Side-chain swaps in an antibody against a DUF4939 domain-containing protein

The surface that the antibody covered was mostly helical, with a small contribution from loops, and it mixed aromatic, polar and acidic side chains. It belonged to a DUF4939 domain-containing protein from Elapidae. All structures and outcomes here came from a model's predictions of the interface, and none was confirmed by experiment.

Target sequence: IKGMGKKGGSSRPGAPVGAIARRRRTPKVPPLEVKYGGDPKELGFFLAQVWNHMEEYGEDFSSEAAKVRCVTRALEGTAAKWMVTLHNDNDPLLMNYDLFMTRLQGWIE

Starting antibody variable domains: VH: QVQLVQSGAEVKKPGASVKVSCKAFGYTFTSYLLHWVRQAPGQGLEWVGWIRPRSGRTNYAQKFQGRVTMTRDTSISTAYMELSRLRSDDTAVYYCARLGPDHTYFAIWGQGTMVTVSS VL: DIQMTQSPSSVSASVGDRVTIACRASESIFPLLNWYQQRPGKAPQLLIYAGSKLQSGVPSRFSGSGSGTDFTLTINSLQPEDFATYYCQQGKRAPRTFGGGTKLEIK

Predicted starting complex, target first:
Amino acid sequence: IKGMGKKGGSSRPGAPVGAIARRRRTPKVPPLEVKYGGDPKELGFFLAQVWNHMEEYGEDFSSEAAKVRCVTRALEGTAAKWMVTLHNDNDPLLMNYDLFMTRLQGWIE
Amino acid sequence: QVQLVQSGAEVKKPGASVKVSCKAFGYTFTSYLLHWVRQAPGQGLEWVGWIRPRSGRTNYAQKFQGRVTMTRDTSISTAYMELSRLRSDDTAVYYCARLGPDHTYFAIWGQGTMVTVSS
Amino acid sequence: DIQMTQSPSSVSASVGDRVTIACRASESIFPLLNWYQQRPGKAPQLLIYAGSKLQSGVPSRFSGSGSGTDFTLTINSLQPEDFATYYCQQGKRAPRTFGGGTKLEIK
């Protein structure tokens, strides 16, 4: 792994070069081990699995959008169809994990 | 073989500190939170907190906030729990533990470290 | 925080008996309830996760059931090696909380 591939060193006068150049490549987060198809009776279990996964790995995601993608990759059936509508509309929920999870719960309930 | 191996028993006086170690084997240490759970003699299990080995970030139960410090050394796959200003009611077996793959249950436990606090 | 209430605190039974231990959560956690067995001087060991699923290697005389907030652990045909303390634990979110334990004593 090359932490030196980032333009570092002397990119700006007056800024500490080490502080800018010390950004690390984020580790790969394993996928969720559960899928969710949209059955309201299974929602609580799915949400708990997501919350436990985020407790374990939340700091390792590179962005809020990456957290949302982790969840959307686990959606199937009618839940996946809902997610496709967000994508088609370029919905800002795809960039905000907390709001995305709130909306997912609200959509199913 | 996945296992957690802890340091040996400690005897301390009130007001002192203790530091317990937990060495991980057989899995990628930085891929799982490491939890600490204690058990006073004849009592139940009490969650103390966790450390994320990759970042060093911690989450402590409110009861222990201000007295517990969890650290790690990723180069030797070892986590540490230090408890300060010890009282007699801190006498307990201290376990490190790791969750299972779905992160909902404690699958791997260390053997426990008895910490005795007595005058 | 999710509070876990376990009953009874102790039970005395004979080999061959059926024993039932109850656990109640302060909010719905179904199915994320785990059961552990702790033998004297040993670390706890997982018996049952997700309310009713047996961990590999656990004898079939152990079973778990429950819904919402109320869960039970049942031991059918109690054996001498089942002398231990049993703990429930919620797996829904931090802080991870345990029931107070049930000490099973064999007559």

Residues are numbered sequentially along each chain, without an antibody numbering scheme. At the start, the heavy-chain loops lay mainly over target E55, E56, Y57 and E59, while the light-chain loops met target F45, A48, N52 and E55. Each candidate was made from and compared with the current lead, initially this starting design.

1. Heavy-chain L33F together with light-chain L32F made the antibody far less likely to bind, by the model. In CDR-H1, heavy-chain L33 had rested against target E55 and E56, with a backbone hydrogen bond to E56. In CDR-L1, light-chain L32 had fitted against target F45 and A48. The rigid rings may have been too bulky for these places, but the candidate could not be positioned reliably, and neither swap could be blamed alone.

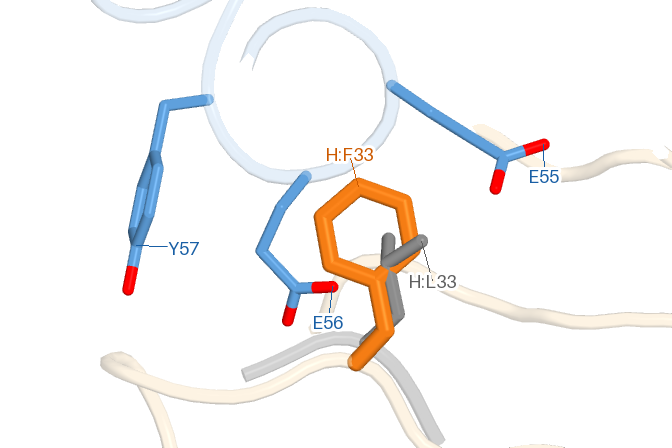
Heavy-chain L33F is overlaid on the earlier pose, with the old side chain in gray, the new one in orange and target E55, E56 and Y57 in blue. Here and below, any dashes link polar atoms that lie close in one sampled model; some don't hold up in repeat predictions, and the text doesn't count them.

2. With heavy-chain R52N and light-chain A94S, the model judged binding less likely. Heavy-chain R52, in CDR-H2, had hydrogen-bonded to the backbone of target E55 and E56 and formed a salt bridge with target E59. Light-chain A94, in CDR-L3, had only grazed target E55. Shorter, neutral asparagine seemed the likelier cause, although the swaps came together and the new contacts were uncertain.

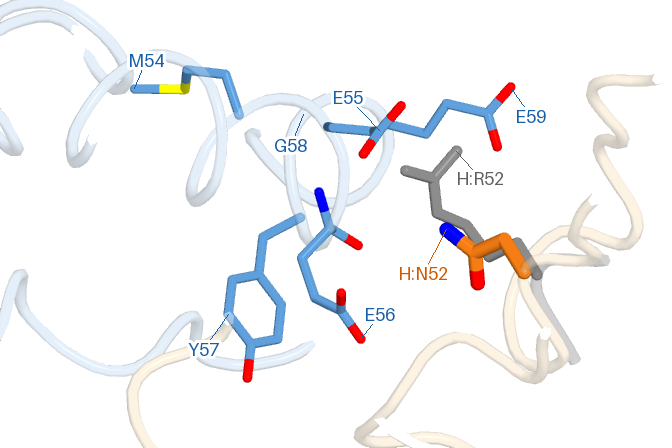
Heavy-chain R52N is overlaid on the earlier pose beside target E55, E56 and E59.

3. Heavy-chain R54V and R57L, both in CDR-H2, gave a candidate predicted to be much less likely to bind. Heavy-chain R54 had leaned on target P27, and heavy-chain R57 had formed a salt bridge with target E59. No dependable pose emerged, but exchanging positive charges for hydrocarbon probably suited this acidic edge poorly. The starting design remained the current lead.

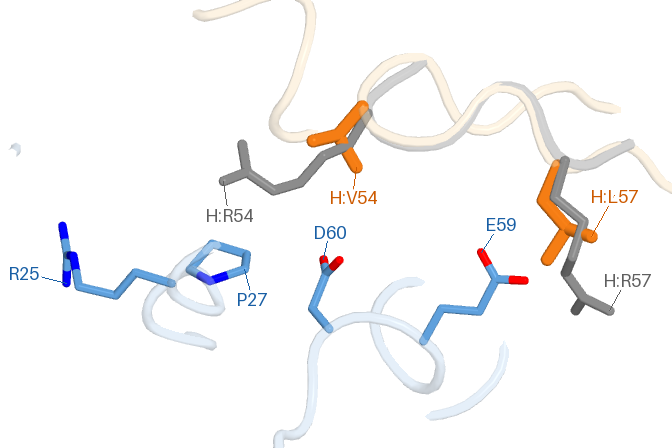
Heavy-chain R54V and R57L are overlaid on the earlier pose near target R25, P27, E59 and D60.

4. Heavy-chain Y32R together with light-chain F30Y made binding far more likely, by the model. In CDR-H1, heavy-chain Y32 had scarcely reached target E56, whereas the arginine lay against target E56 and Y57 and formed a salt bridge with E56. Light-chain position 30, in CDR-L1, made no consistent contact before or after. The new charge pair was the more obvious explanation, though this candidate did not separate the swaps. Both were carried forward in the current lead.

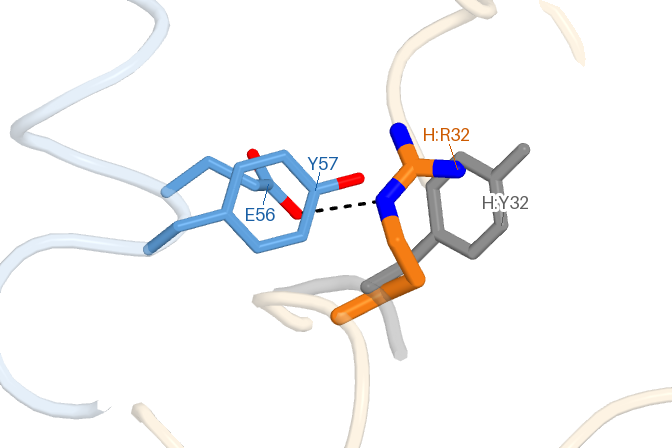
Heavy-chain Y32R is shown with target E56 and Y57.

5. The light-chain swap R96Q left the antibody much less likely to bind in the prediction. This CDR-L3 arginine had supplied a hydrogen bond to target N52 and a salt bridge to target E55, and glutamine only brushed those residues. Glutamine can form hydrogen bonds, but it apparently lacked the reach or charge needed here. Added contact between heavy-chain H103 and target H53 did not compensate.

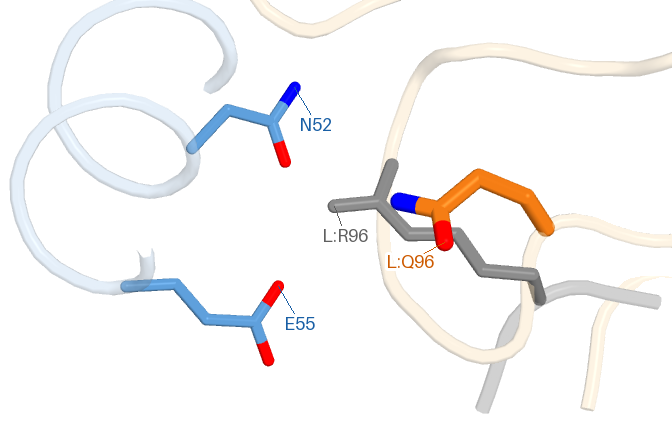
Light-chain R96Q is shown beside target N52 and E55.

6. Combining light-chain P31F and R96A lowered the modelled likelihood of binding. In CDR-L1, phenylalanine sat against target F45 as proline had, while alanine lost the arginine's links to target N52 and E55. Heavy-chain R32 gained a hydrogen bond to target Y57, and heavy-chain H103 met target H53. The loss again suggested a need for light-chain R96, although the paired swaps left unclear why it was milder than with glutamine.

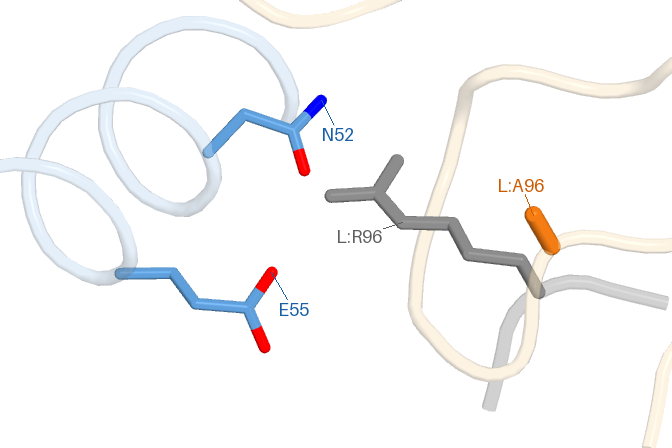
Light-chain R96A appears with target N52 and E55.

7. Heavy-chain R32D produced a candidate far less likely to bind, according to the model. The salt bridge to target E56 and the packing against target E56 and Y57 disappeared, and a negative charge now sat close to that glutamate. Attraction had probably turned into repulsion. This single swap supported the idea that charge at this position had contributed to the gain in candidate 4.

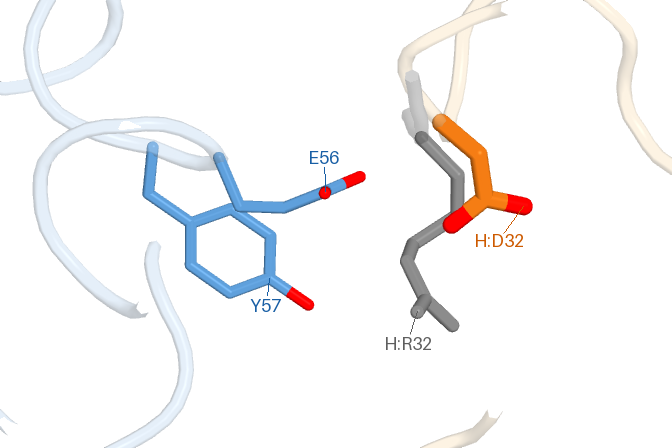
Heavy-chain R32D is drawn beside target E56 and Y57.

8. With heavy-chain R52H and light-chain G91L, the predicted chance of binding fell sharply. Histidine still touched target E59 but made neither the salt bridge nor the hydrogen bonds to the target backbone. In CDR-L3, leucine only skimmed target A48 and N52, and light-chain positions 91 and 92 both lost their backbone hydrogen bonds to target N52. Either disruption could have mattered. New contacts from heavy-chain H103 to target H53 and from light-chain L32 to target A48 did not offset them.

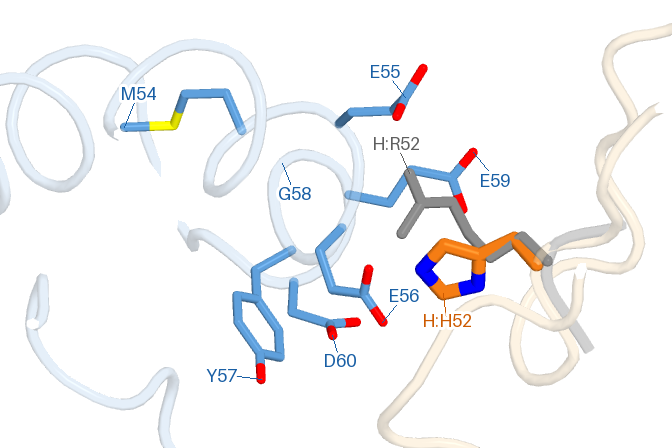
Heavy-chain R52H is shown along target residues M54 to D60.

9. Heavy-chain R52N on its own made binding far less likely, by the model. The asparagine's contacts could not be established, because the complex was too uncertain. Still, the result showed that this swap was unfavorable in the current lead without its partner from candidate 2. Arginine's ability to reach both the backbone of target E55 and E56 and the charge of target E59 was probably what went missing.

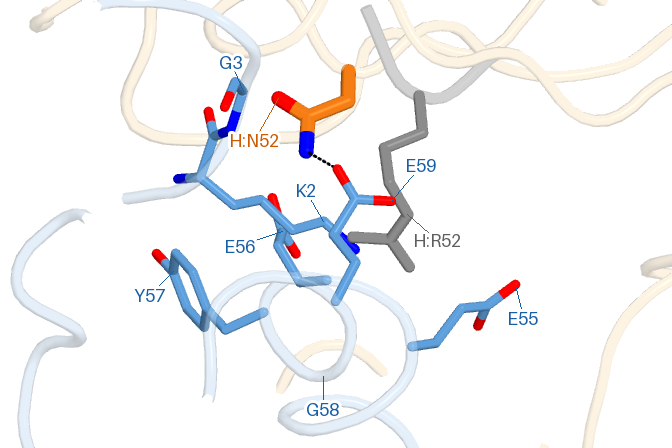
Heavy-chain R52N appears with target K2, G3 and E55 to E59.

10. Heavy-chain R32H and R52N gave an antibody that the model rated much less likely to bind. The arginines that had paired with target E56 and E59 were both gone, and no reliable placement was found. Histidine is mostly uncharged at neutral pH and may have been a poor substitute, but its role was unresolved because heavy-chain R52N alone had already caused a large loss.

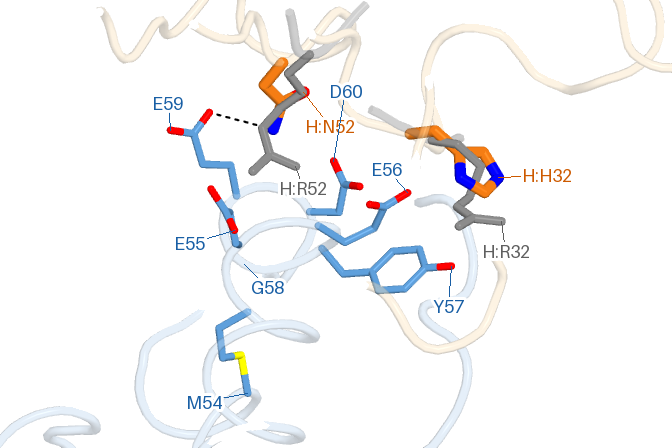
Heavy-chain R32H and R52N are drawn with target residues M54 to D60.

11. After heavy-chain H103K, the antibody was about as likely to bind as before, by the model. This CDR-H3 histidine had nestled against target N52, E56 and Y57, with a hydrogen bond to Y57. Lysine kept that packing, added target H53 and hydrogen-bonded there instead. One polar contact seemed to substitute for another, and the added charge formed no salt bridge. The current lead kept histidine.

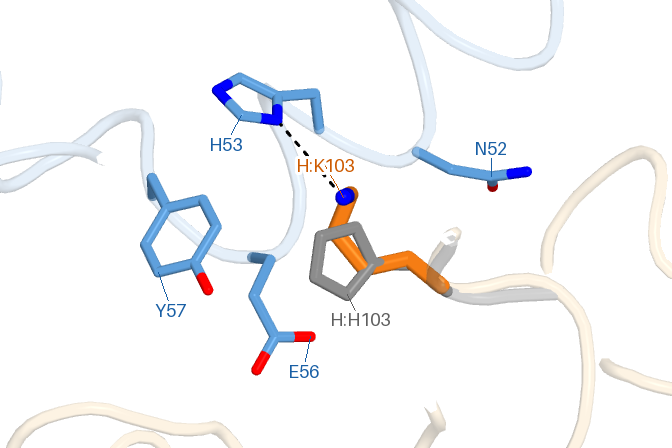
Heavy-chain H103K is shown among target N52, H53, E56 and Y57.

12. Heavy-chain L33H greatly reduced the predicted likelihood of binding. Histidine preserved leucine's packing against target E55 and E56 and its backbone hydrogen bond, but the neighbors changed. Heavy-chain R32 lost its packing and salt bridge with target E56. Heavy-chain R52 lost its hydrogen bond to the backbone of target E55, though it gained a salt bridge with target D60. Leucine may have left these arginines room that a ring did not, an interpretation also consistent with candidate 1.

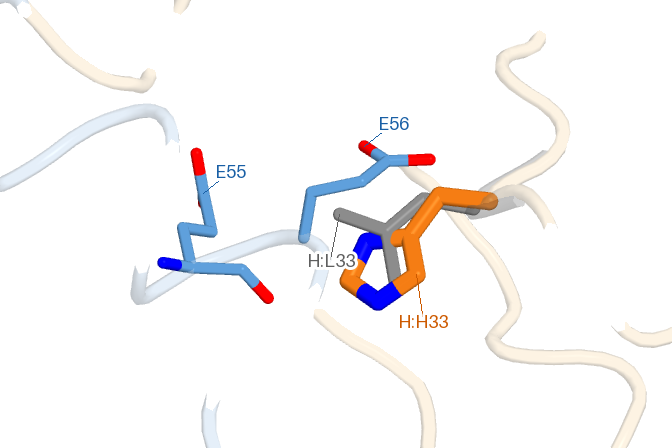
Heavy-chain L33H appears beside target E55 and E56.

13. The candidate carrying heavy-chain P101W and light-chain R96N was far less likely to bind in the model. Heavy-chain P101, in CDR-H3, had made only glancing contact with target E33, whereas light-chain R96 had engaged target N52 and E55. The new pose was too uncertain to interpret. Removing that arginine had accompanied losses before, so the tryptophan's own effect remained unknown.

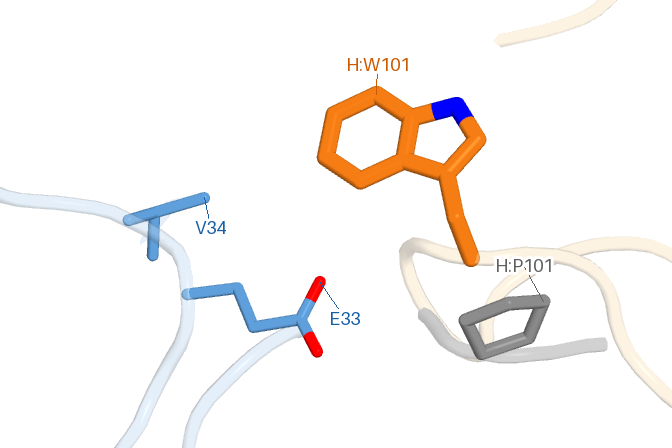
Heavy-chain P101W is drawn near target E33 and V34.

14. Light-chain P31G made the antibody more likely to bind, by the model. Proline had touched target F45, while glycine made no lasting contact, so the contacts at this position did not explain the gain. Proline restricts the backbone and glycine frees it, which may have let CDR-L1 settle more comfortably. In this candidate, neighboring light-chain Y30 lay against target G44 and F45. The swap joined the current lead.

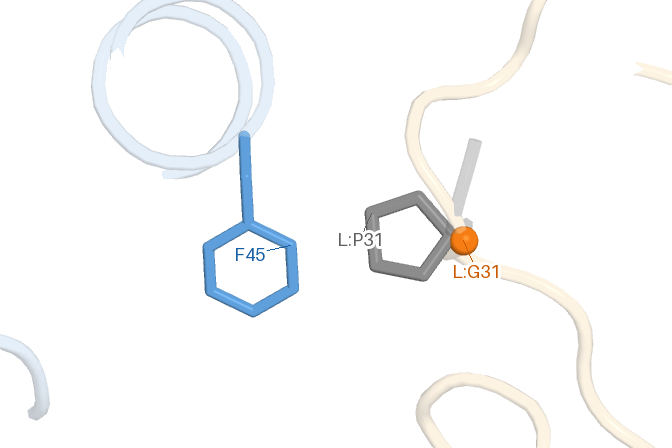
Light-chain P31G is shown with target F45.

15. Light-chain G91N and R93F, both in CDR-L3, left the antibody less likely to bind in the prediction. Asparagine retained the backbone hydrogen bond to target N52, and phenylalanine reached target W51 where arginine had hardly touched target N52. Light-chain L32 and A50 gained contacts with target A48 and F45, respectively. However, heavy-chain H103 lost its hydrogen bond to target Y57, and light-chain Y30 left target F45. These losses may have outweighed the new packing, though neither swap was tested alone. Neither was kept.

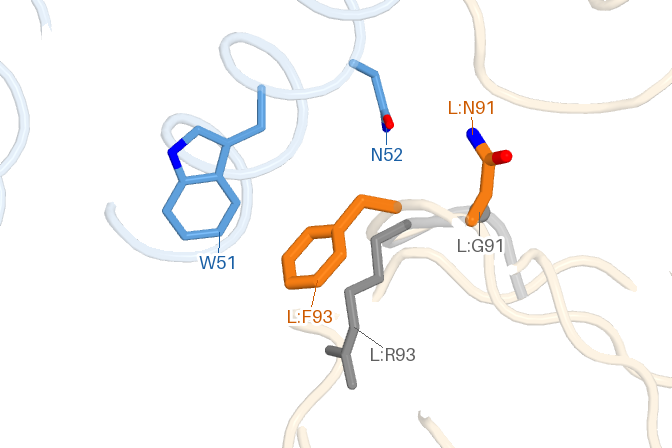
Light-chain G91N and R93F appear with target W51 and N52.

The best design overall was candidate 14, which carried heavy-chain Y32R and light-chain F30Y and P31G. By the model, it was far more likely to bind than the starting antibody, and its interface was predicted with moderate confidence.

Final antibody variable domains: VH: QVQLVQSGAEVKKPGASVKVSCKAFGYTFTSRLLHWVRQAPGQGLEWVGWIRPRSGRTNYAQKFQGRVTMTRDTSISTAYMELSRLRSDDTAVYYCARLGPDHTYFAIWGQGTMVTVSS VL: DIQMTQSPSSVSASVGDRVTIACRASESIYGLLNWYQQRPGKAPQLLIYAGSKLQSGVPSRFSGSGSGTDFTLTINSLQPEDFATYYCQQGKRAPRTFGGGTKLEIK

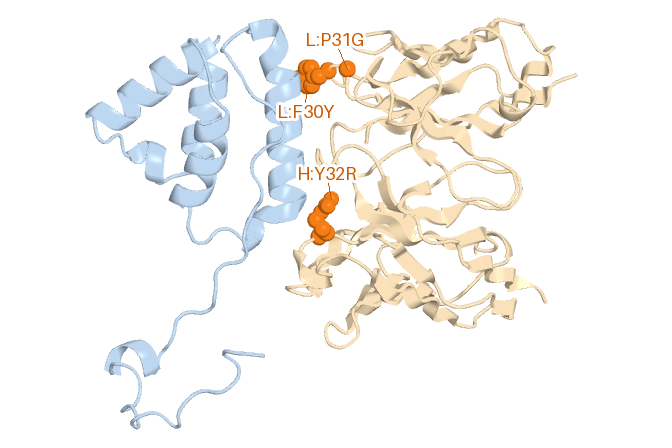
The final complex is shown with the target in pale blue, the antibody in pale orange and the side chains that differ from the start as orange spheres.

The predictions favored long, positively charged side chains placed to meet the target's acidic stretch. Heavy-chain R32 paired with target E56, heavy-chain R52 and R57 with target E59, heavy-chain R54 with target D60, and light-chain R96 with target E55. Single swaps gave the clearest support for heavy-chain R32 and R52 and light-chain R96. Hydrogen bonds surrounded these pairs, running from heavy-chain W50 and S55 to target E55 and E59, respectively, and from the backbone of light-chain G91 and K92 to target N52.

The model also preferred leucine at heavy-chain position 33 and glycine at light-chain position 31, with light-chain Y30 and L32 covering target F45. It accepted either histidine or lysine at heavy-chain position 103. The predictions argued against neutralizing or reversing the salt-bridging arginines, placing a ring at heavy-chain position 33, and gaining new packing at the expense of established polar contacts.